Q: The target is a toxin from Lactobacillaceae, with this sequence: MGWGREAEVKQVIALVKSNREKWRMSHRRKNMAAMVTLGIDRDEILNEIYAKITWLDYVSGPENDNHTPPIPGPIWVFGLNLEDVECYLKFQIKNENIIFWISVHPAEHALVYPYKR

The starting design is an 87-residue minibinder: QYELDEEYYIFSWLYKSPEDGKTYLAFYIDSEDPNINGLFLVDPDTGEILKYYANYDPDGDPPKEVTPSKKTKEDLEEILKRVKELQ

Predicted starting complex, target first:
Amino acid sequence: MGWGREAEVKQVIALVKSNREKWRMSHRRKNMAAMVTLGIDRDEILNEIYAKITWLDYVSGPENDNHTPPIPGPIWVFGLNLEDVECYLKFQIKNENIIFWISVHPAEHALVYPYKR
Amino acid sequence: QYELDEEYYIFSWLYKSPEDGKTYLAFYIDSEDPNINGLFLVDPDTGEILKYYANYDPDGDPPKEVTPSKKTKEDLEEILKRVKELQ
Repeated sequence: MGWGREAEVKQVIALVKSNREKWRMSHRRKNMAAMVTLGIDRDEILNEIYAKITWLDYVSGPENDNHTPPIPGPIWVFGLNLEDVECYLKFQIKNENIIFWISVHPAEHALVYPYKR
Repeated sequence: QYELDEEYYIFSWLYKSPEDGKTYLAFYIDSEDPNINGLFLVDPDTGEILKYYANYDPDGDPPKEVTPSKKTKEDLEEILKRVKELQ
């Protein structure tokens, strides 16, 4: 029974969804290009994520940034169909429960969802 | 300690480098502007920009330390002034 990790995933997604006002999407070029590909703007993407995302969409994490120097905060990866395109979603939780969406763009490879069958 | 701006997302923290044992004030600036996007390490005592990693991408290749251009240094210094004024 994956009690600890499954419970942690449910807790983190509940935290993320309860802090919708603190969501911020990174200005990375891949995210900007995704808005064009999906045909919707930043607010529309975040609203669709909010409406659809559940703990079952979990892919991996938490992990720390493994670069040097690292950016602090736990990093989580989810996957979700946005506008019928499977997207790679990565967020980092910052101080004060700011949810920083590092990646919101089409997945380059099929994602594996540990809690879906 | 961190700071949010709609055009720039700026995060800051104290970073103890395992490479030299020194403590830096680290800033990560998230922006569409390539002259200012990246991670930089500032001397916490003098405010001098000591290291700069352009195009920092947590999903990508390891960041590379680069020498900032004159324009990049001026832009970063202006941003740091605005950050200081907000504190």

Where do they meet?

A: The binder's strands and loops face target strands bearing Arg24, Ile98 and Phe100, and two target loops, one with Ser26, His27 and Arg28, the other with Asp65, His67, Pro69 and Ile71. All structures and binding effects here come from computation, not measurement. Each candidate is made by editing the template, the best binder so far.

Q: What comes of tyrosine 9 to glutamate with glycine 60 to aspartate?

A: Predicted binding is essentially unchanged, so the template stays. Glu9 still lies against the target's Arg24 and His27 and also reaches Phe100, suggesting that a ring is dispensable here. Asp60 loses glycine's backbone hydrogen bond to target His67.

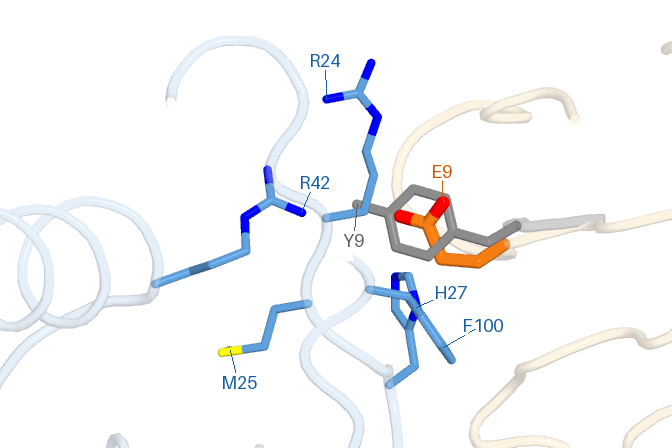
Tyrosine 9 to glutamate, with the old side chain gray, the new one orange, and target residues including Arg24, His27 and Phe100 blue. Throughout, dashed lines are the polar contacts of just the one model drawn; the discussion ignores those that don't recur across predictions.

Q: And tyrosine 9 to alanine with leucine 39 to phenylalanine?

A: This candidate is computed to be strongly unfavorable. Ala9 no longer reaches target Arg24 or His27. Phe39 keeps target Pro69 and adds Ile71, but binder Tyr56 loses its hydrogen bond to the Pro69 backbone. Either lost packing or added bulk could be responsible.

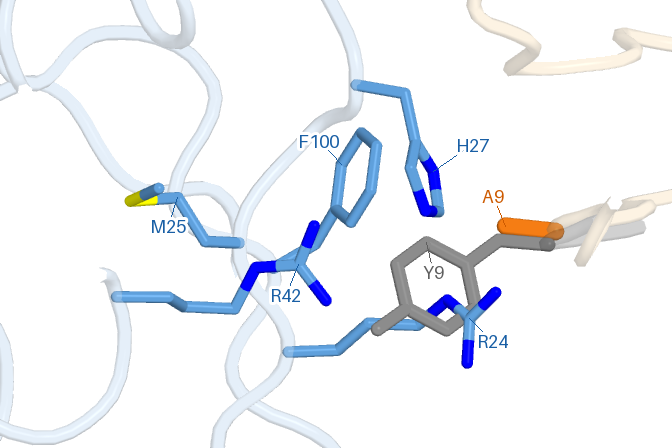
Tyrosine 9 to alanine, beside target Arg24, His27 and Phe100.

Q: What about leucine 4 to arginine and glutamate 32 to lysine?

A: The pair is computed to be neutral and is not kept. Position 4 makes no lasting target contact either way. Lys32 stays against target His27 but leaves Met32, hinting that a negative charge is not essential there.

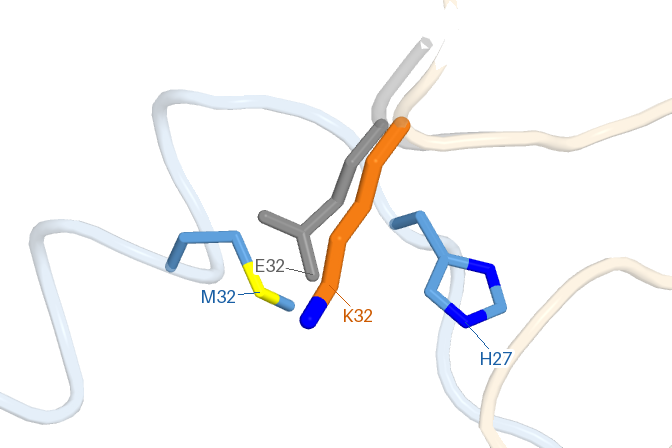
Glutamate 32 to lysine, with target His27 and Met32.

Q: How do glutamate 6 to aspartate, tyrosine 15 to histidine and aspartate 30 to serine fare?

A: They are predicted to impair binding severely. Asp6 loses a salt bridge to target Arg42 and a backbone hydrogen bond to His27. His15 keeps target Pro69 but not Pro70, and Ser30 lets go of target Ser26. All three side chains shrink, so lost reach is a plausible cause.

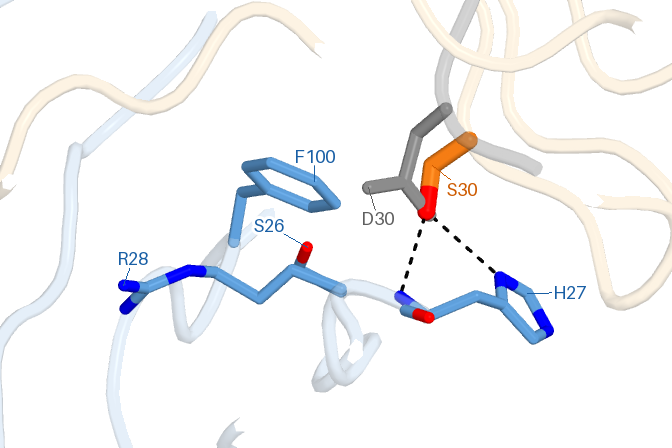
Aspartate 30 to serine, among target Ser26, His27 and Phe100.

Q: And aspartate 30 to glutamate with leucine 39 to isoleucine?

A: These edits are predicted to destabilize the complex. Glu30 still bonds to target Ser26 and the His27 backbone, but loses its other His27 hydrogen bond and its contact with Phe100. Ile39 adds target Ile71. The longer acid may fit this loop less neatly.

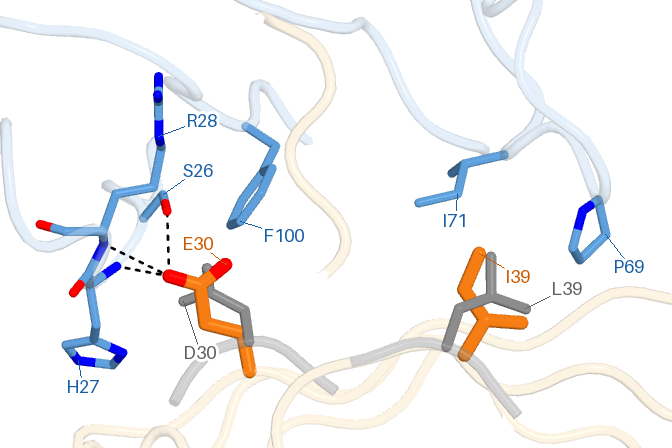
Aspartate 30 to glutamate and leucine 39 to isoleucine, with target Ser26, His27, Pro69 and Ile71.

Q: What follows from tyrosine 53 to phenylalanine and tyrosine 56 to glycine?

A: The candidate is computed to be unfavorable. Tyr56 rests against the target's His67 and Ile71 and hydrogen-bonds to Asp65 and the Pro69 backbone, all of which glycine gives up. Phe53 slips off Pro69, and binder Asp57 and Asp59 lose their salt bridges to target Arg28.

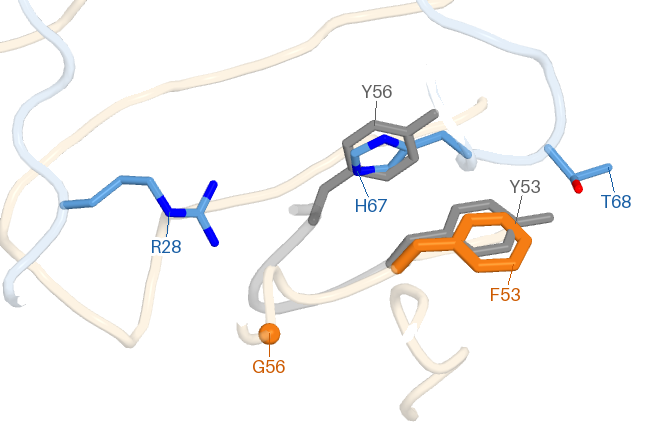
Tyrosine 56 to glycine and tyrosine 53 to phenylalanine near target Arg28, His67 and Thr68, with the old binder overlaid on the new pose.

Q: And tyrosine 53 to tryptophan with tyrosine 56 to leucine?

A: This pair is also predicted to impair binding. Trp53 holds on to target Pro69, while Leu56 retains only target His67. Leucine has no hydroxyl to make tyrosine's hydrogen bonds, which probably contributes.

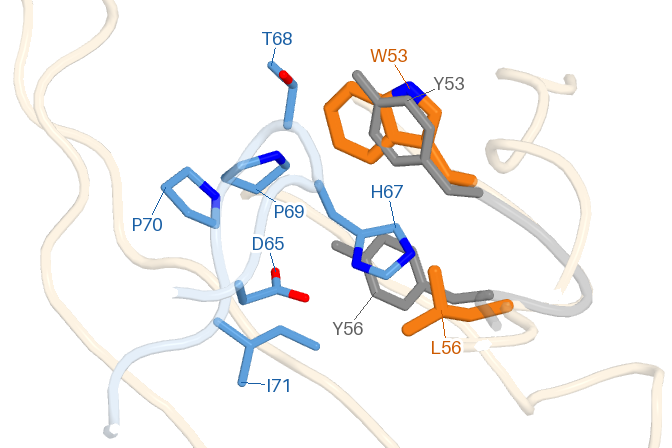
Tyrosine 56 to leucine and tyrosine 53 to tryptophan, by target Asp65, His67 and Pro69.

Q: What of leucine 39 to aspartate, proline 58 to glutamine and aspartate 59 to leucine?

A: Together they are predicted to destabilize the complex greatly. Gln58 leaves target Ile102, and Leu59 cannot form aspartate's salt bridges with target Arg28 and Lys90. Asp39 sets a charge against the nonpolar ring of target Pro69. Any of these could be costly.

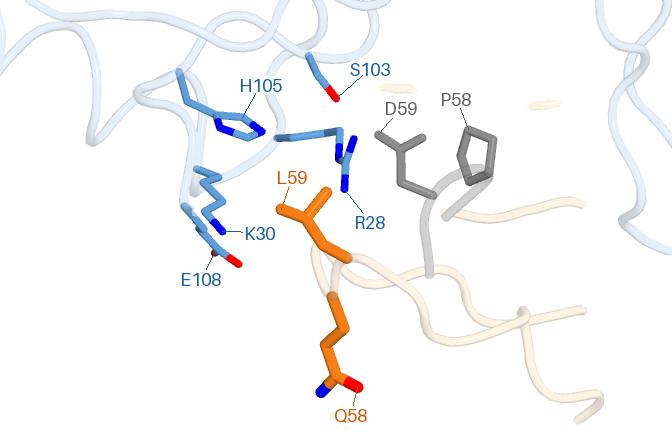
Aspartate 59 to leucine and proline 58 to glutamine near target Arg28, Lys30 and Ser103, with the old binder overlaid on the new pose.

Q: How about glutamate 7 to serine with glutamate 32 to aspartate?

A: Predicted binding stays about level, and the starting design remains the template. Position 7 only grazes target His27 either way. The shorter Asp32 gives up close contact with target His27 and Met32, apparently at little cost.

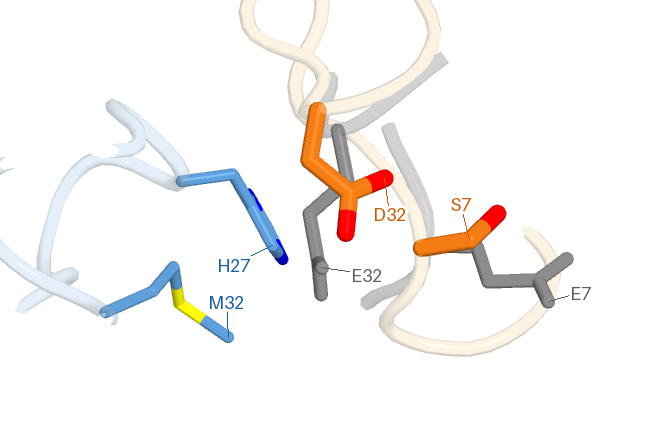
Glutamate 32 to aspartate and glutamate 7 to serine, with target His27 and Met32.

Q: And glutamine 1 to methionine with tyrosine 28 to phenylalanine?

A: This candidate is predicted to improve binding and becomes the template. Gln1 only brushes target Asn95, whereas Met1 settles against target Arg24 and Ile98. Phe28 keeps target Ile71 but loses Phe100. Methionine's flexible, nonpolar chain may extend the packed surface, though neither edit is tested alone.

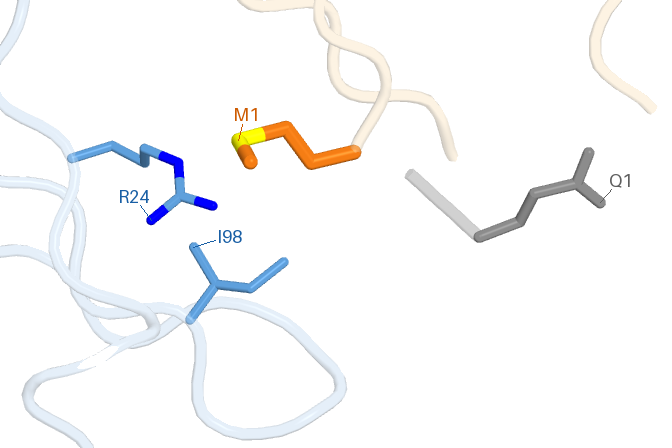
Glutamine 1 to methionine by target Arg24 and Ile98, with the old binder overlaid on the new pose.

Q: What do tyrosine 9 to phenylalanine and proline 63 to alanine do?

A: They are computed to be unfavorable. Phe9 keeps the same target partners, Arg24, His27 and Phe100, while Ala63 loosens proline's contact with target His67. Binder Glu6 and Asp30 also lose hydrogen bonds to His27. The cost may therefore lie outside the packing at position 9.

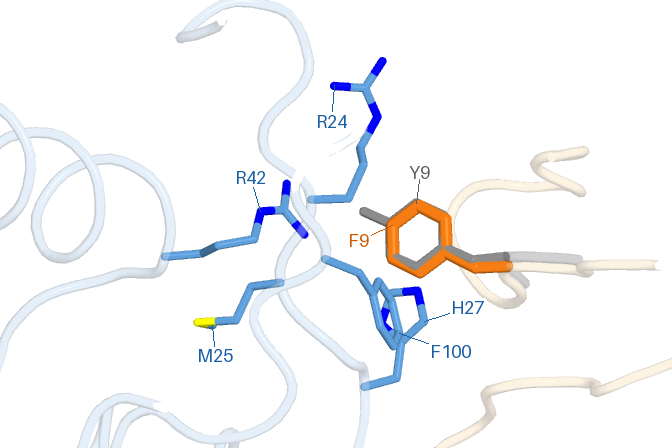
Tyrosine 9 to phenylalanine, beside target Arg24, His27 and Phe100.

Q: And glutamate 7 to lysine with asparagine 37 to aspartate?

A: The pair is predicted to stabilize the complex, and both edits join the template. Their own contacts do not explain it: position 7 still skims target His27, and position 37 has no consistent partner. Elsewhere, binder Asp57 gains a salt bridge to target Lys90, while binder Asp59 loses one to target Arg28.

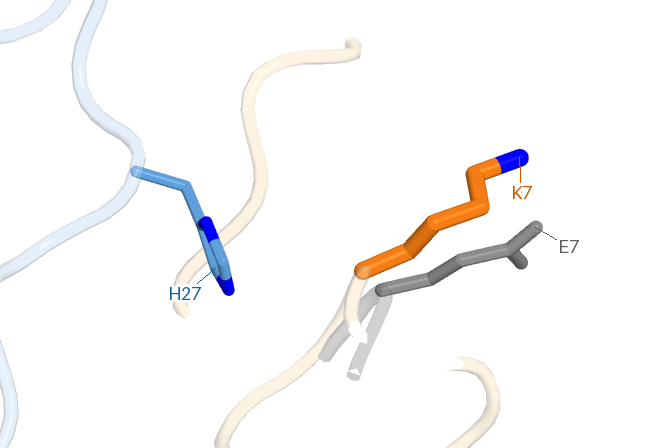
Glutamate 7 to lysine, near target His27.

Q: What happens with lysine 7 to glutamate and tyrosine 9 to aspartate?

A: These edits are predicted to impair binding. Asp9 forms a salt bridge with target Arg24 but no longer covers His27 or Phe100, and Glu7 drifts out of contact. The new charge pair may not repay the lost packing, although the reversal at position 7 could also matter.

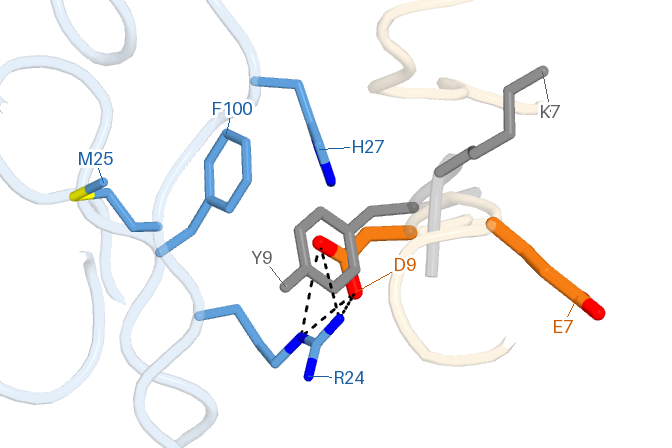
Tyrosine 9 to aspartate and lysine 7 to glutamate, with target Arg24, His27 and Phe100.

Q: How about glutamate 6 to glycine, tyrosine 9 to isoleucine and serine 31 to alanine?

A: The trio is computed to be favorable and is carried forward. Ile9 leaves target Arg24 but still covers His27 and Phe100, while Gly6 and Ala31 remain peripheral. Binder Glu3 now meets Arg24, binder Phe28 regains Phe100, and binder Glu32 bonds to His27 backbone to backbone. A compact hydrophobic residue may let its neighbors settle closer, but the credit belongs to the set.

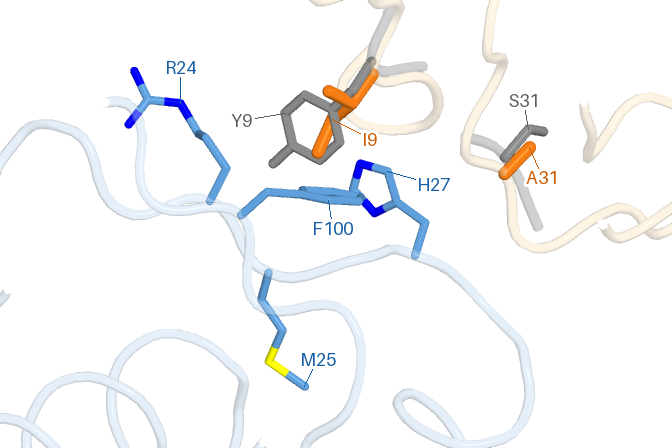
Tyrosine 9 to isoleucine and serine 31 to alanine, with target Arg24, His27 and Phe100.

Q: And tryptophan 13 to phenylalanine, glutamate 32 to tyrosine and proline 63 to aspartate?

A: This candidate is predicted to destabilize the complex. Phe13 preserves contact with target Ile71 and Pro72. Tyr32 stays on target Arg29 and Met32 but loses the backbone bond to His27, and Asp63 scarcely reaches target His67. Both replacements of Pro63 loosen that contact, hinting that its ring is useful.

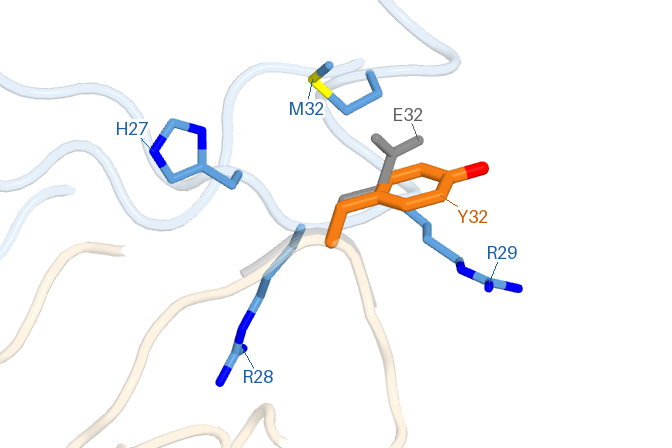
Glutamate 32 to tyrosine, among target His27, Arg29 and Met32.

Q: What comes of aspartate 37 to serine with tyrosine 53 to glycine?

A: The combination is computed to be highly unfavorable. In the current template, Asp37 has a salt bridge to target Arg28, which serine cannot make. Gly53 loses contact with target Pro69, as does binder Leu39. Loosening both target loops at once may explain the size of the effect.

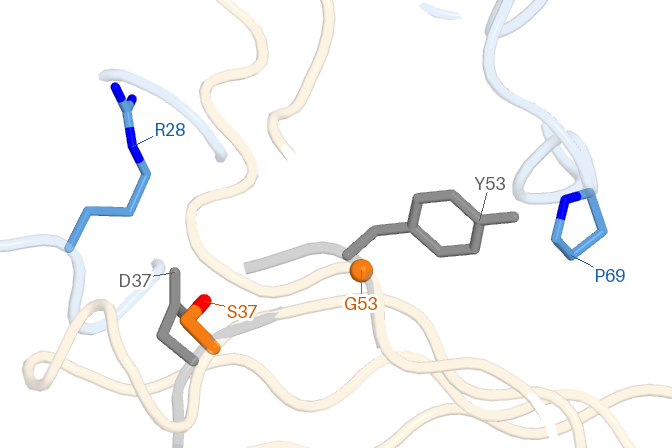
Aspartate 37 to serine and tyrosine 53 to glycine, with target Arg28 and Pro69.

Q: And aspartate 30 to leucine with proline 58 to tyrosine?

A: They are predicted to impair binding sharply. Leu30 keeps target Phe100 but forfeits hydrogen bonds to Ser26 and the His27 backbone, plus a salt bridge to Arg28. Tyr58 trades the target's Asp65, Ile71 and Ile75 for His67 and Ile102. The whole binder shifts, perhaps because a polar anchor disappears as a bulky ring arrives.

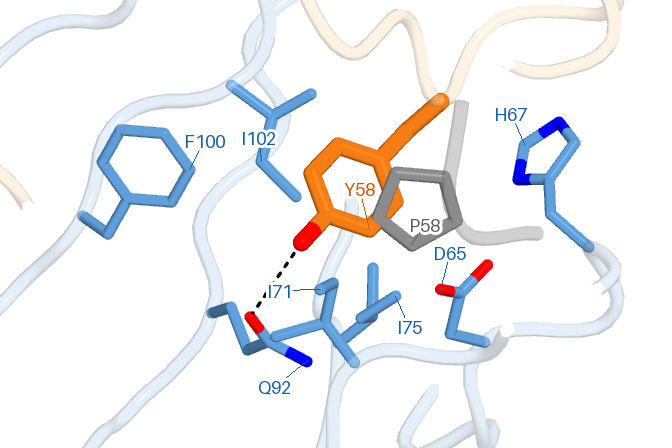
Proline 58 to tyrosine, amid target Asp65, His67, Ile71, Ile75 and Ile102.

Q: What about methionine 1 to glutamine and leucine 41 to lysine?

A: This pair is predicted to destabilize the complex substantially. Gln1 keeps target Ile98 but loses Arg24, and Lys41 loses leucine's faint contact with target Pro69. The backbone bond between binder Glu32 and target His27 also goes. These modest changes only partly explain so large an effect.

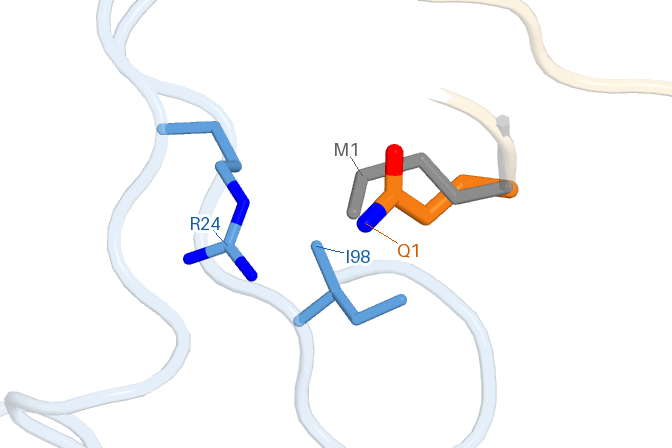
Methionine 1 to glutamine, by target Arg24 and Ile98.

Q: And tyrosine 15 to phenylalanine with tyrosine 56 to leucine?

A: The candidate is computed to be unfavorable. Phe15 still rests on target Pro69 and Pro70. Leu56 merely grazes target Arg28, abandoning tyrosine's hydrogen bonds and its packing along the target's Asp65, His67, Pro69 and Ile71. That makes position 56 the likelier cause.

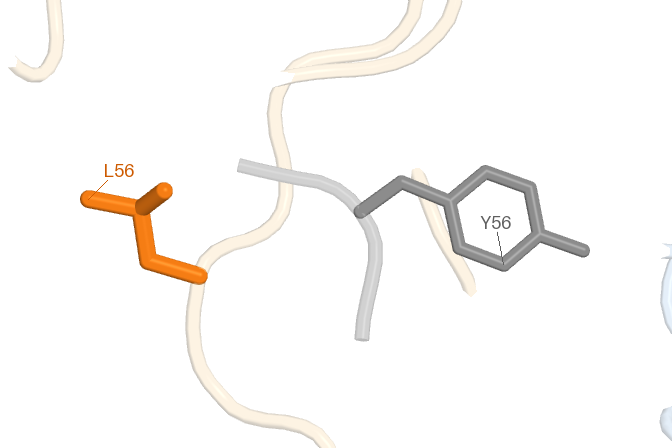
Tyrosine 56 to leucine, with the old binder overlaid on the new pose and no target residue near enough to draw.

Q: Which design is best overall?

A: The one carrying Met1, Gly6, Lys7, Ile9, Phe28, Ala31 and Asp37, which together are predicted to improve binding greatly over the start. Its interface is modelled with confidence, and its sequence is: MYELDGKYIIFSWLYKSPEDGKTYLAFFIDAEDPNIDGLFLVDPDTGEILKYYANYDPDGDPPKEVTPSKKTKEDLEEILKRVKELQ

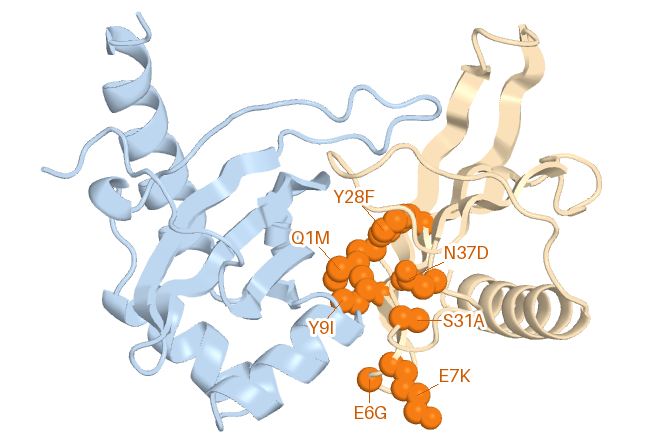
The final complex, with the target pale blue, the binder pale orange and side chains that differ from the start as orange spheres.

Q: So what does this target want from a binder?

A: Because the edits come in groups, single-position preferences are inferences. Along the target loop from Asp65 to Pro72, the predictions favor rings and nonpolar side chains: binder Trp13, Tyr15, Leu39, Tyr53, Pro58 and Pro63, with Tyr56 supplying both packing and hydrogen bonds. At the target loop from Ser26 to Arg28, they favor short acids, binder Asp30 and Asp37. Over the target's Arg24, Ile98 and Phe100, they favor hydrophobic cover from binder Met1, Ile9, Phe11 and Phe28.

The predictions argue against replacing binder Tyr56 or Asp30, stripping the ring from position 53, or making position 9 too short to reach target His27. They also discourage charges at binder positions 39 and 41, near target Pro69.